Biochemist: The target is a DUF5817 domain-containing protein from a Thermoplasmatota archaeon.

Target sequence: MKQHKKYAVIVCNTCKQPKITETKQKTTKCMRCGKTLQLSKTSFVYETNTLSEAQQVIGQINASKDDHLDEFKTFLKKSR

Starting nanobody: QVQLQESGGGLVQAGGSLRLSCAASGRTSILLVMGWFRQAPGKEREFVATVKLIGGSTVYADFVKGRFTLSRDNAKNMVYLQMNSLKPEDTAVYYCGASITGTDPSNEERFDYWGQGTQVTVSS

Predicted structure:
């Protein structure tokens, strides 16, 4: 079944910051480092129709960042 | 750095019920999805049910047909699978799985951590 979720959480490849994007966009800009990210080339960490859920995921990732960096690196390699 | 421990398996008569539990320990704050898969002898591991730990949405395999209910207790890092109306074909080792991502939650390949499994045997 195809997932048609309104929001995704992605991670910038350069600065490793998580951000929320609407999945209808083709690109989004990382405000930390200024890079333009192509959604078709970016790995999604999470998908949801609920903005508040995406915001909570961002908060949890940021609170745990030092604890799971290696897992995110492995995930990014697998999901390219 | 995440450990999963299943419990609650056993032998039960057809039509009976069991409640499986999965306790997560370690760096559990990185987990976004938890759930259950099962494997019968000589068969591939198959999806049973998963829940997103934020938001609480669940996905069930078609064969469940309302017989199983997945629930969670985030304060205790526990998920539970209430299995009712059990049939002999439900006999399998049930595995708890956990994922650091929240995409495609029925896909076994998205799961990063696994428990050792708990045997469920349903006699006719």
């Amino acid at each position: 079944m195809k997932q048609h979720k309104k929001y995704a959480v992605i991670v910038c490849n350069t600065c490793k910051q998580p951000k929320i994007t609407e999945t209808k966009q083709k690109t989004t800009k990382c405000m930390r480092c200024g890079k333009t990210l192509q959604l078709s080339k970016t790995s999604f960490v999470y998908e949801t129709n609920t903005l508040s859920e995406a915001q909570q995921v961002i908060g949890q990732i940021n609170a745990s960042k030092d604890d799971h960096l290696d897992e995110f690196k492995t995930f990014l390699k697998k999901s390219r | 750095q995440v450990q999963l421990q299943e419990s609650g398996g056993g032998l039960v008569q057809a039509g009976g019920s069991l409640r499986l539990s999965c306790a997560a320990s370690g760096r559990t704050s990185i987990l976004l999805v938890m759930g259950w898969f099962r494997q019968a002898p000589g068969k591939e591991r198959e999806f049973v049910a998963t829940v997103k730990l934020i938001g609480g949405s669940t996905v069930y395999a078609d064969f469940v047909k309302g017989r199983f209910t997945l629930s969670r207790d985030n304060a205790k890092n526990m998920v539970y699978l209430q299995m009712n109306s059990l049939k002999p074909e439900d006999t399998a080792v049930y595995y708890c799985g956990a994922s650091i991502t929240g995409t495609d939650p029925s896909n076994e390949e998205r799961f990063d951590y696994w428990g050792q499994g708990t045997q469920v045997t349903v006699s006719s």

Structural biologist: Every structure and binding effect we discuss is computed, not measured.

Biochemist: Numbering each chain sequentially, what do the nanobody mutations G102R and T103P do?

Structural biologist: In CDR3, G102 forms a backbone-to-backbone hydrogen bond with target V45, while T103 rests against target F44, Y46 and E47. The pair is predicted to diminish binding greatly. No reliable complex emerges; arginine may crowd the backbone pairing, or proline may distort it.

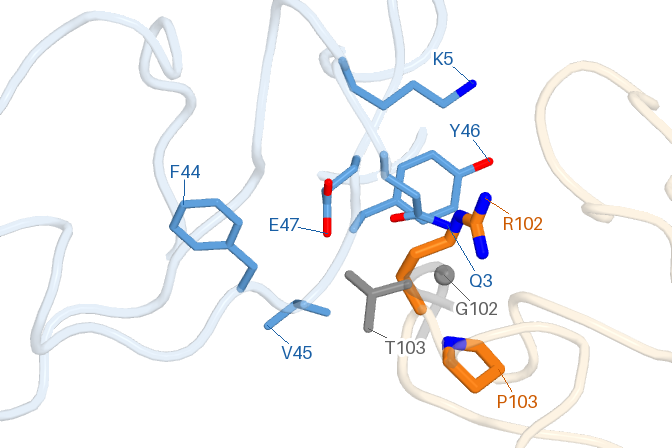
G102R and T103P overlaid on the starting pose near target F44 to E47, with old side chains gray, new ones orange and target residues blue. Here and below, any dashes link polar atoms that lie close in one sampled model; the description keeps to bonds found in a majority of the models.

Biochemist: What about L32F in CDR1?

Structural biologist: L32 touches target Y46 and V57. The predicted effect is positive, making this the current lead. Phenylalanine keeps both contacts and reaches target Q60 and I61, probably filling a largely hydrophobic patch more fully. Binder R27 gains a salt bridge to target E71, while binder L31 loses its backbone hydrogen bond to target Q60.

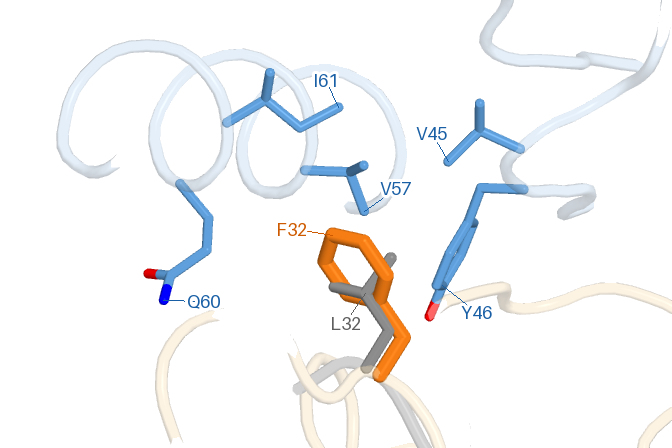
L32F beside target Y46, V57, Q60 and I61.

Biochemist: And K52R with G55N, in CDR2?

Structural biologist: K52 lies against target Y46, hydrogen-bonds to the E47 backbone and forms a salt bridge with E53, which binder G55 only grazes. Predicted binding is essentially unchanged, so neither is kept. Arginine adds a hydrogen bond to target Y46, and asparagine one to E53. Those gains may be offset because arginine nears the positively charged target K5, and binder I54 loses contacts with target Y46 and Q60.

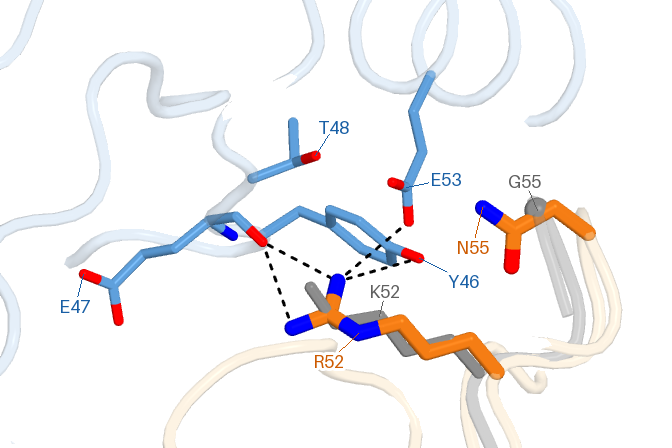
K52R and G55N with target Y46, E47 and E53.

Biochemist: How do S29D and T101I fare?

Structural biologist: S29 hydrogen-bonds to target S64 and, through its backbone, Q60; T101 touches target V45. This design is far inferior by the score and has no dependable placement. Aspartate might be repelled by target D67, or isoleucine might fit poorly.

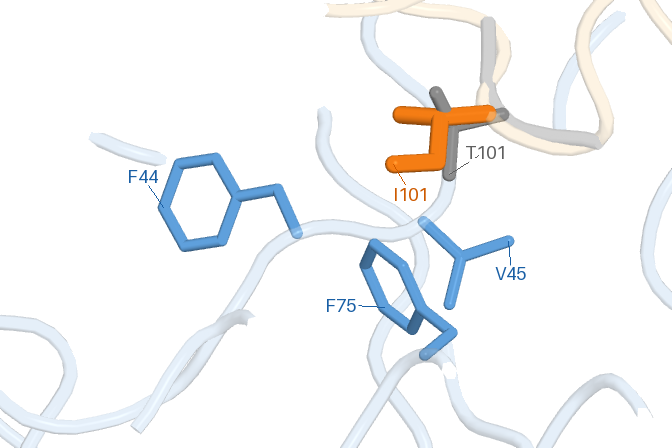
T101I superimposed on the earlier pose near target F44, V45 and F75.

Biochemist: What if K52R comes with D112A?

Structural biologist: K52 still meets target Y46, E47 and E53, while D112 in CDR3 has no stable partner. Together the mutations are predicted to boost binding, and both join the current lead. Arginine again adds its hydrogen bond to target Y46, and alanine brushes target F75. Binder F32 gains target V45 and H68, binder R27 switches from target E71 to D67, and binder I54 loses the same contacts as before. Removing a charge near an aromatic surface may help, but D112A is never tested alone.

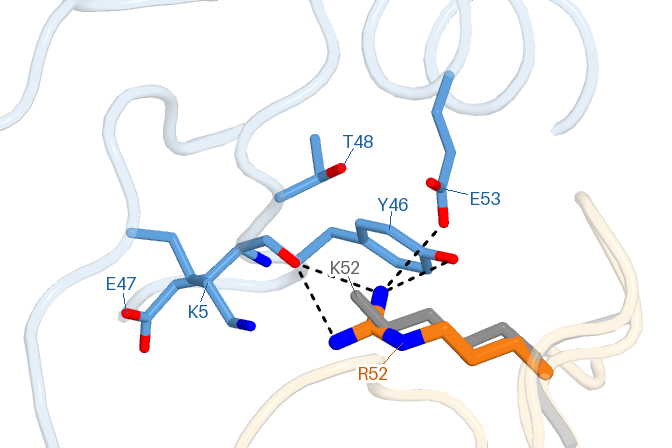
K52R among target K5, Y46, E47 and E53.

Biochemist: What happens with I100V and T103G?

Structural biologist: In CDR3, I100 contacts target E71 and F72, with a backbone hydrogen bond to H68. T103 covers target F44, Y46 and E47. The predicted effect is negative. Valine trades target F72 for F75, and glycine scarcely reaches E47, so lost packing is the likely cost.

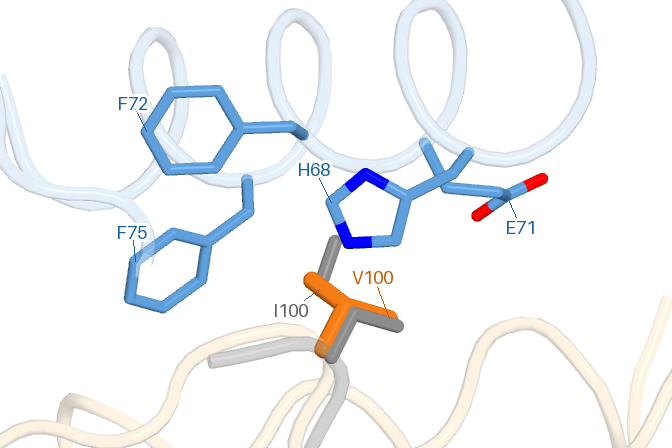
I100V with target H68, E71, F72 and F75.

Biochemist: And L31D alone?

Structural biologist: In the current lead, the L31 backbone hydrogen-bonds to target Q60. The mutation is predicted to diminish binding sharply, leaving no trustworthy pose. A backbone contact doesn't explain that sensitivity; perhaps leucine supports the shape of CDR1.

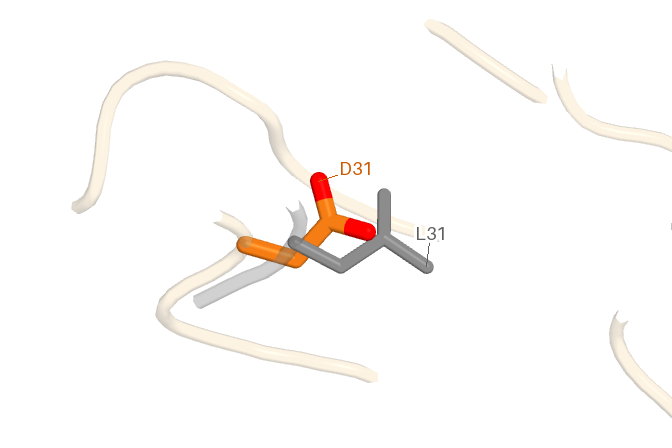
L31D placed on the earlier pose, with no target residue near enough to draw.

Biochemist: What about S29H with T101A?

Structural biologist: The S29 backbone bonds to target Q60, and T101 now sits against target F72 and F75. By the score, this design is inferior. Histidine adds packing against target S64 and a hydrogen bond to D67, but alanine only skims target V45 and F72. Losing threonine's aromatic contacts plausibly outweighs the gains.

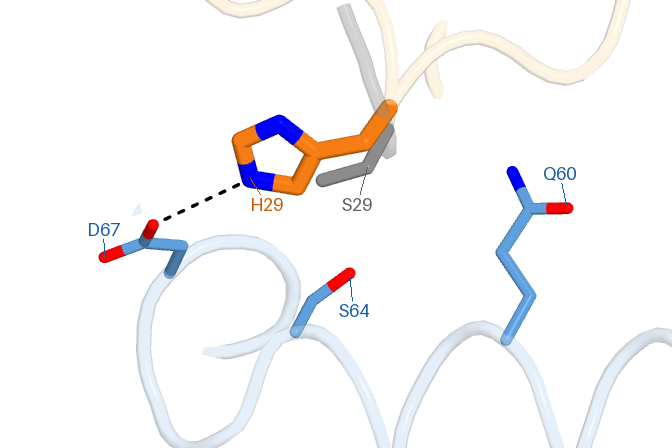
S29H beside target Q60, S64 and D67.

Biochemist: How does G102R do alongside D104L?

Structural biologist: G102 now pairs with the backbones of target V45 and E47, while D104 hardly touches target K2. The predicted effect is strongly negative. The nanobody cannot be placed with confidence, possibly because such close backbone pairing leaves no room for arginine.

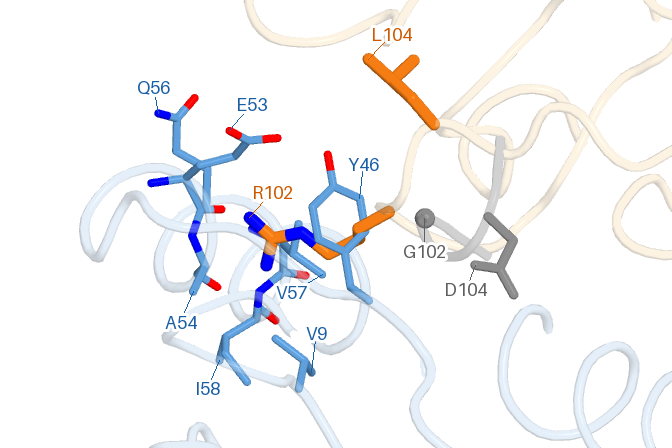
G102R and D104L overlaid on the earlier pose near target Y46, E53, V57 and I58.

Biochemist: And G102H with Y113V?

Structural biologist: G102 makes that same pairing, and Y113 in CDR3 hydrogen-bonds to target E71. The combination is far inferior by the score, with no credible complex. Valine cannot replace tyrosine's hydroxyl, and histidine may be too bulky, though each G102 replacement comes with a second mutation.

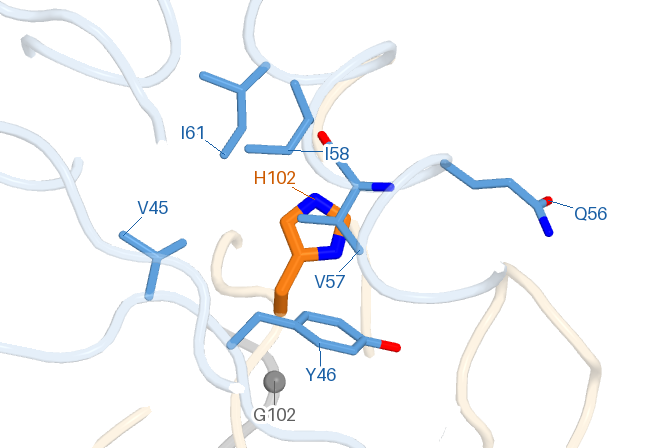
G102H set on the earlier pose near target V45, Y46, V57 and I61.

Biochemist: What do S29Y and F32I do?

Structural biologist: S29 has its backbone bond to target Q60, and F32 nestles among target V45, Y46, V57, Q60, I61 and H68. These mutations are predicted to diminish binding severely. Tyrosine adds contacts with target S64 and D67, but isoleucine retains only Y46, suggesting that the missing ring leaves a costly gap.

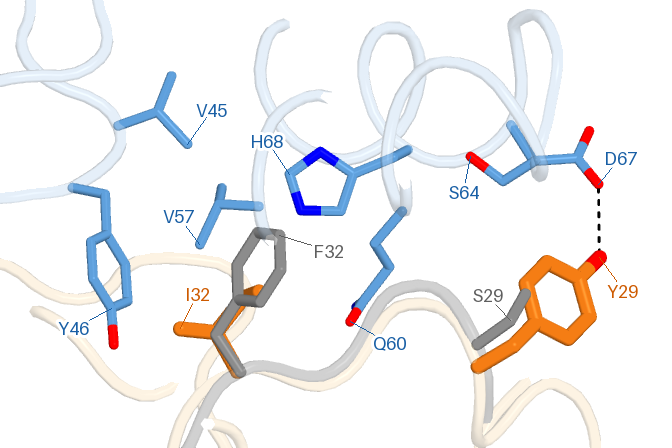
S29Y and F32I with target Y46, V57, Q60, S64 and D67.

Biochemist: Suppose S29Y comes with G55N?

Structural biologist: S29 again bonds to target Q60, while G55 has no persistent contact. This design is superior by the score and becomes the current lead. Tyrosine preserves the backbone bond, lies along target S64 and D67, and hydrogen-bonds to D67. Asparagine hydrogen-bonds to target E53. Both offer donors that should suit acidic partners, but their contributions can't be separated.

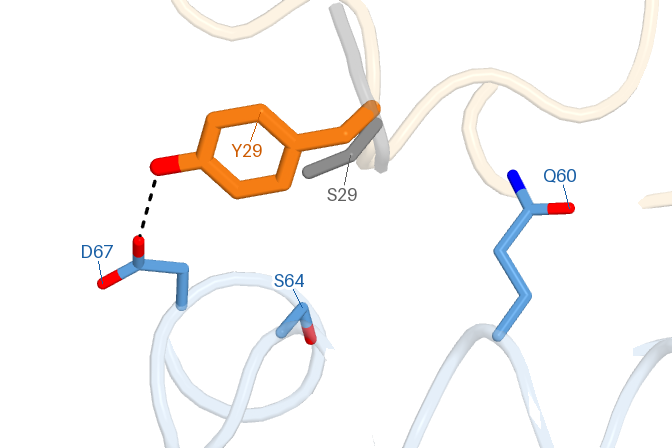
S29Y alongside target Q60, S64 and D67.

Biochemist: How about R52W and T103S?

Structural biologist: R52 engages target Y46, the E47 backbone and E53; T103 rests on target F44, Y46 and E47. Here the predicted effect is negative. Tryptophan keeps only the packing against target Y46. Serine hydrogen-bonds to target E47 but gives up F44 and Y46. Losing arginine's polar network or threonine's methyl group could be responsible.

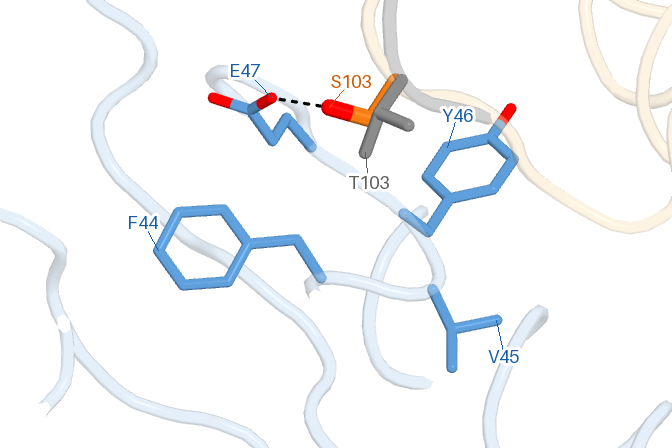
T103S near target F44, V45, Y46 and E47.

Biochemist: And N55T with I100V?

Structural biologist: N55 hydrogen-bonds to target E53, and I100 meets target H68, E71 and F72. The design is about level by the score, so the current lead stays. Threonine packs against target E53 instead, and valine loses F72. This tolerance suggests that T103G was the costlier partner of I100V earlier.

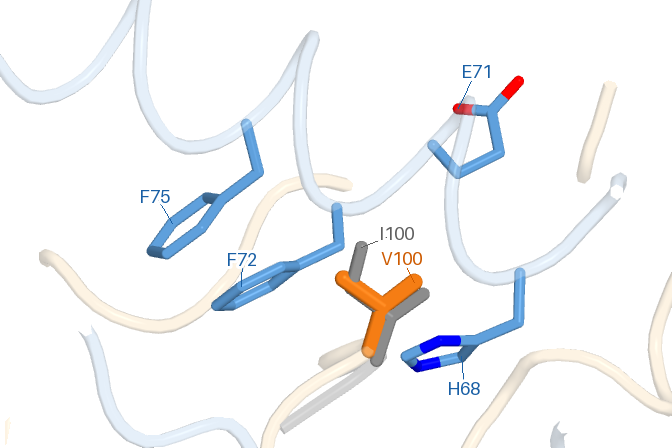
I100V beside target H68, E71, F72 and F75.

Biochemist: What comes of L31Y and R110N?

Structural biologist: The L31 backbone bonds to target Q60, while R110 in CDR3 just grazes target F75. The pair is predicted to diminish binding. Asparagine stays equally peripheral, but tyrosine loses the backbone bond, perhaps by shifting CDR1, even though binder R27 gains a salt bridge to target E71.

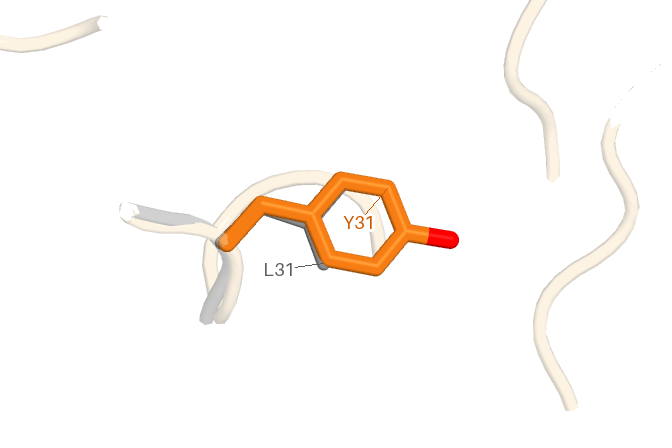
L31Y, with no target residue close enough to show.

Biochemist: What about Y29F with F32G?

Structural biologist: Y29 contacts target Q60, S64 and D67, and F32 touches target Y46, V57, Q60, I61 and H68. The predicted effect is heavily negative, and no convincing pose remains. Position 29 loses only a hydroxyl, so removing the whole side chain at 32 is probably the greater loss.

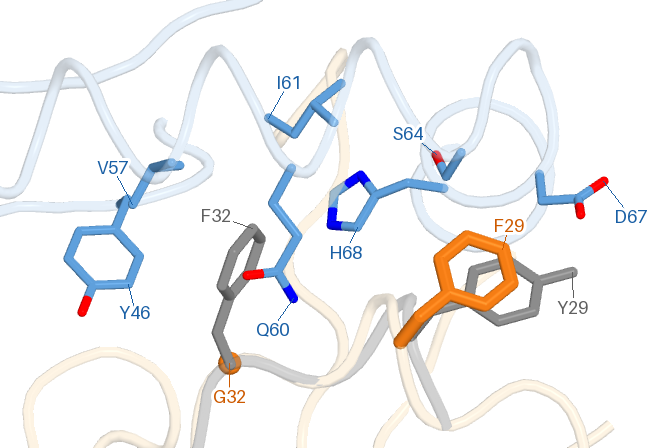
Y29F and F32G overlaid on the earlier pose near target Y46, V57, I61, S64 and D67.

Biochemist: Which design is best overall?

Structural biologist: The one carrying S29Y, L32F, K52R, G55N and D112A. It is far superior to the starting nanobody by the score, and its interface is predicted with confidence.

Its sequence: QVQLQESGGGLVQAGGSLRLSCAASGRTYILFVMGWFRQAPGKEREFVATVRLINGSTVYADFVKGRFTLSRDNAKNMVYLQMNSLKPEDTAVYYCGASITGTDPSNEERFAYWGQGTQVTVSS

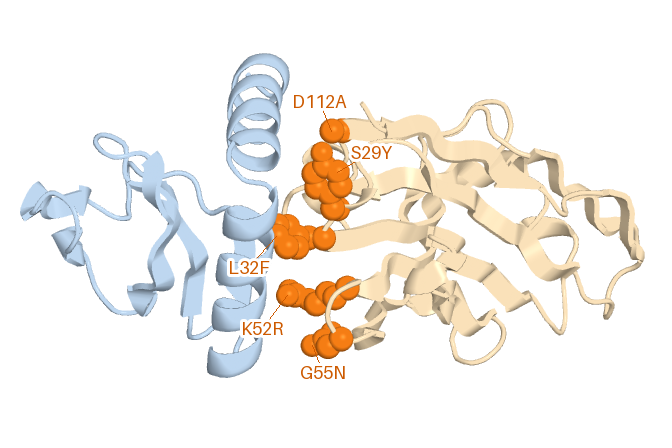
The whole final complex, with the target pale blue, the binder pale orange and side chains that differ from the start as orange spheres.

Biochemist: So what does this target want from a binder?

Structural biologist: In CDR1, the predictions favor phenylalanine at 32, spanning target Y46 and the helical surface around V57 and I61; it is the only gain isolated by a single mutation. They also favor leucine at 31, and tyrosine at 29 reaching target D67.

In CDR2, they favor hydrogen-bond donors: arginine at 52 for target Y46, E47 and E53, and asparagine at 55 for E53, though threonine seems tolerated there.

In CDR3, they favor glycine at 102 against the target's strand, flanked by threonines that pack against its aromatic residues. Isoleucine or valine suits 100, alanine at 112 meets target F75, and tyrosine at 113 bonds to target E71.

They argue against aspartate at 31 and, on the less certain evidence of paired mutations, against bulk at 102, tryptophan at 52 and smaller side chains at 32, 101 or 103.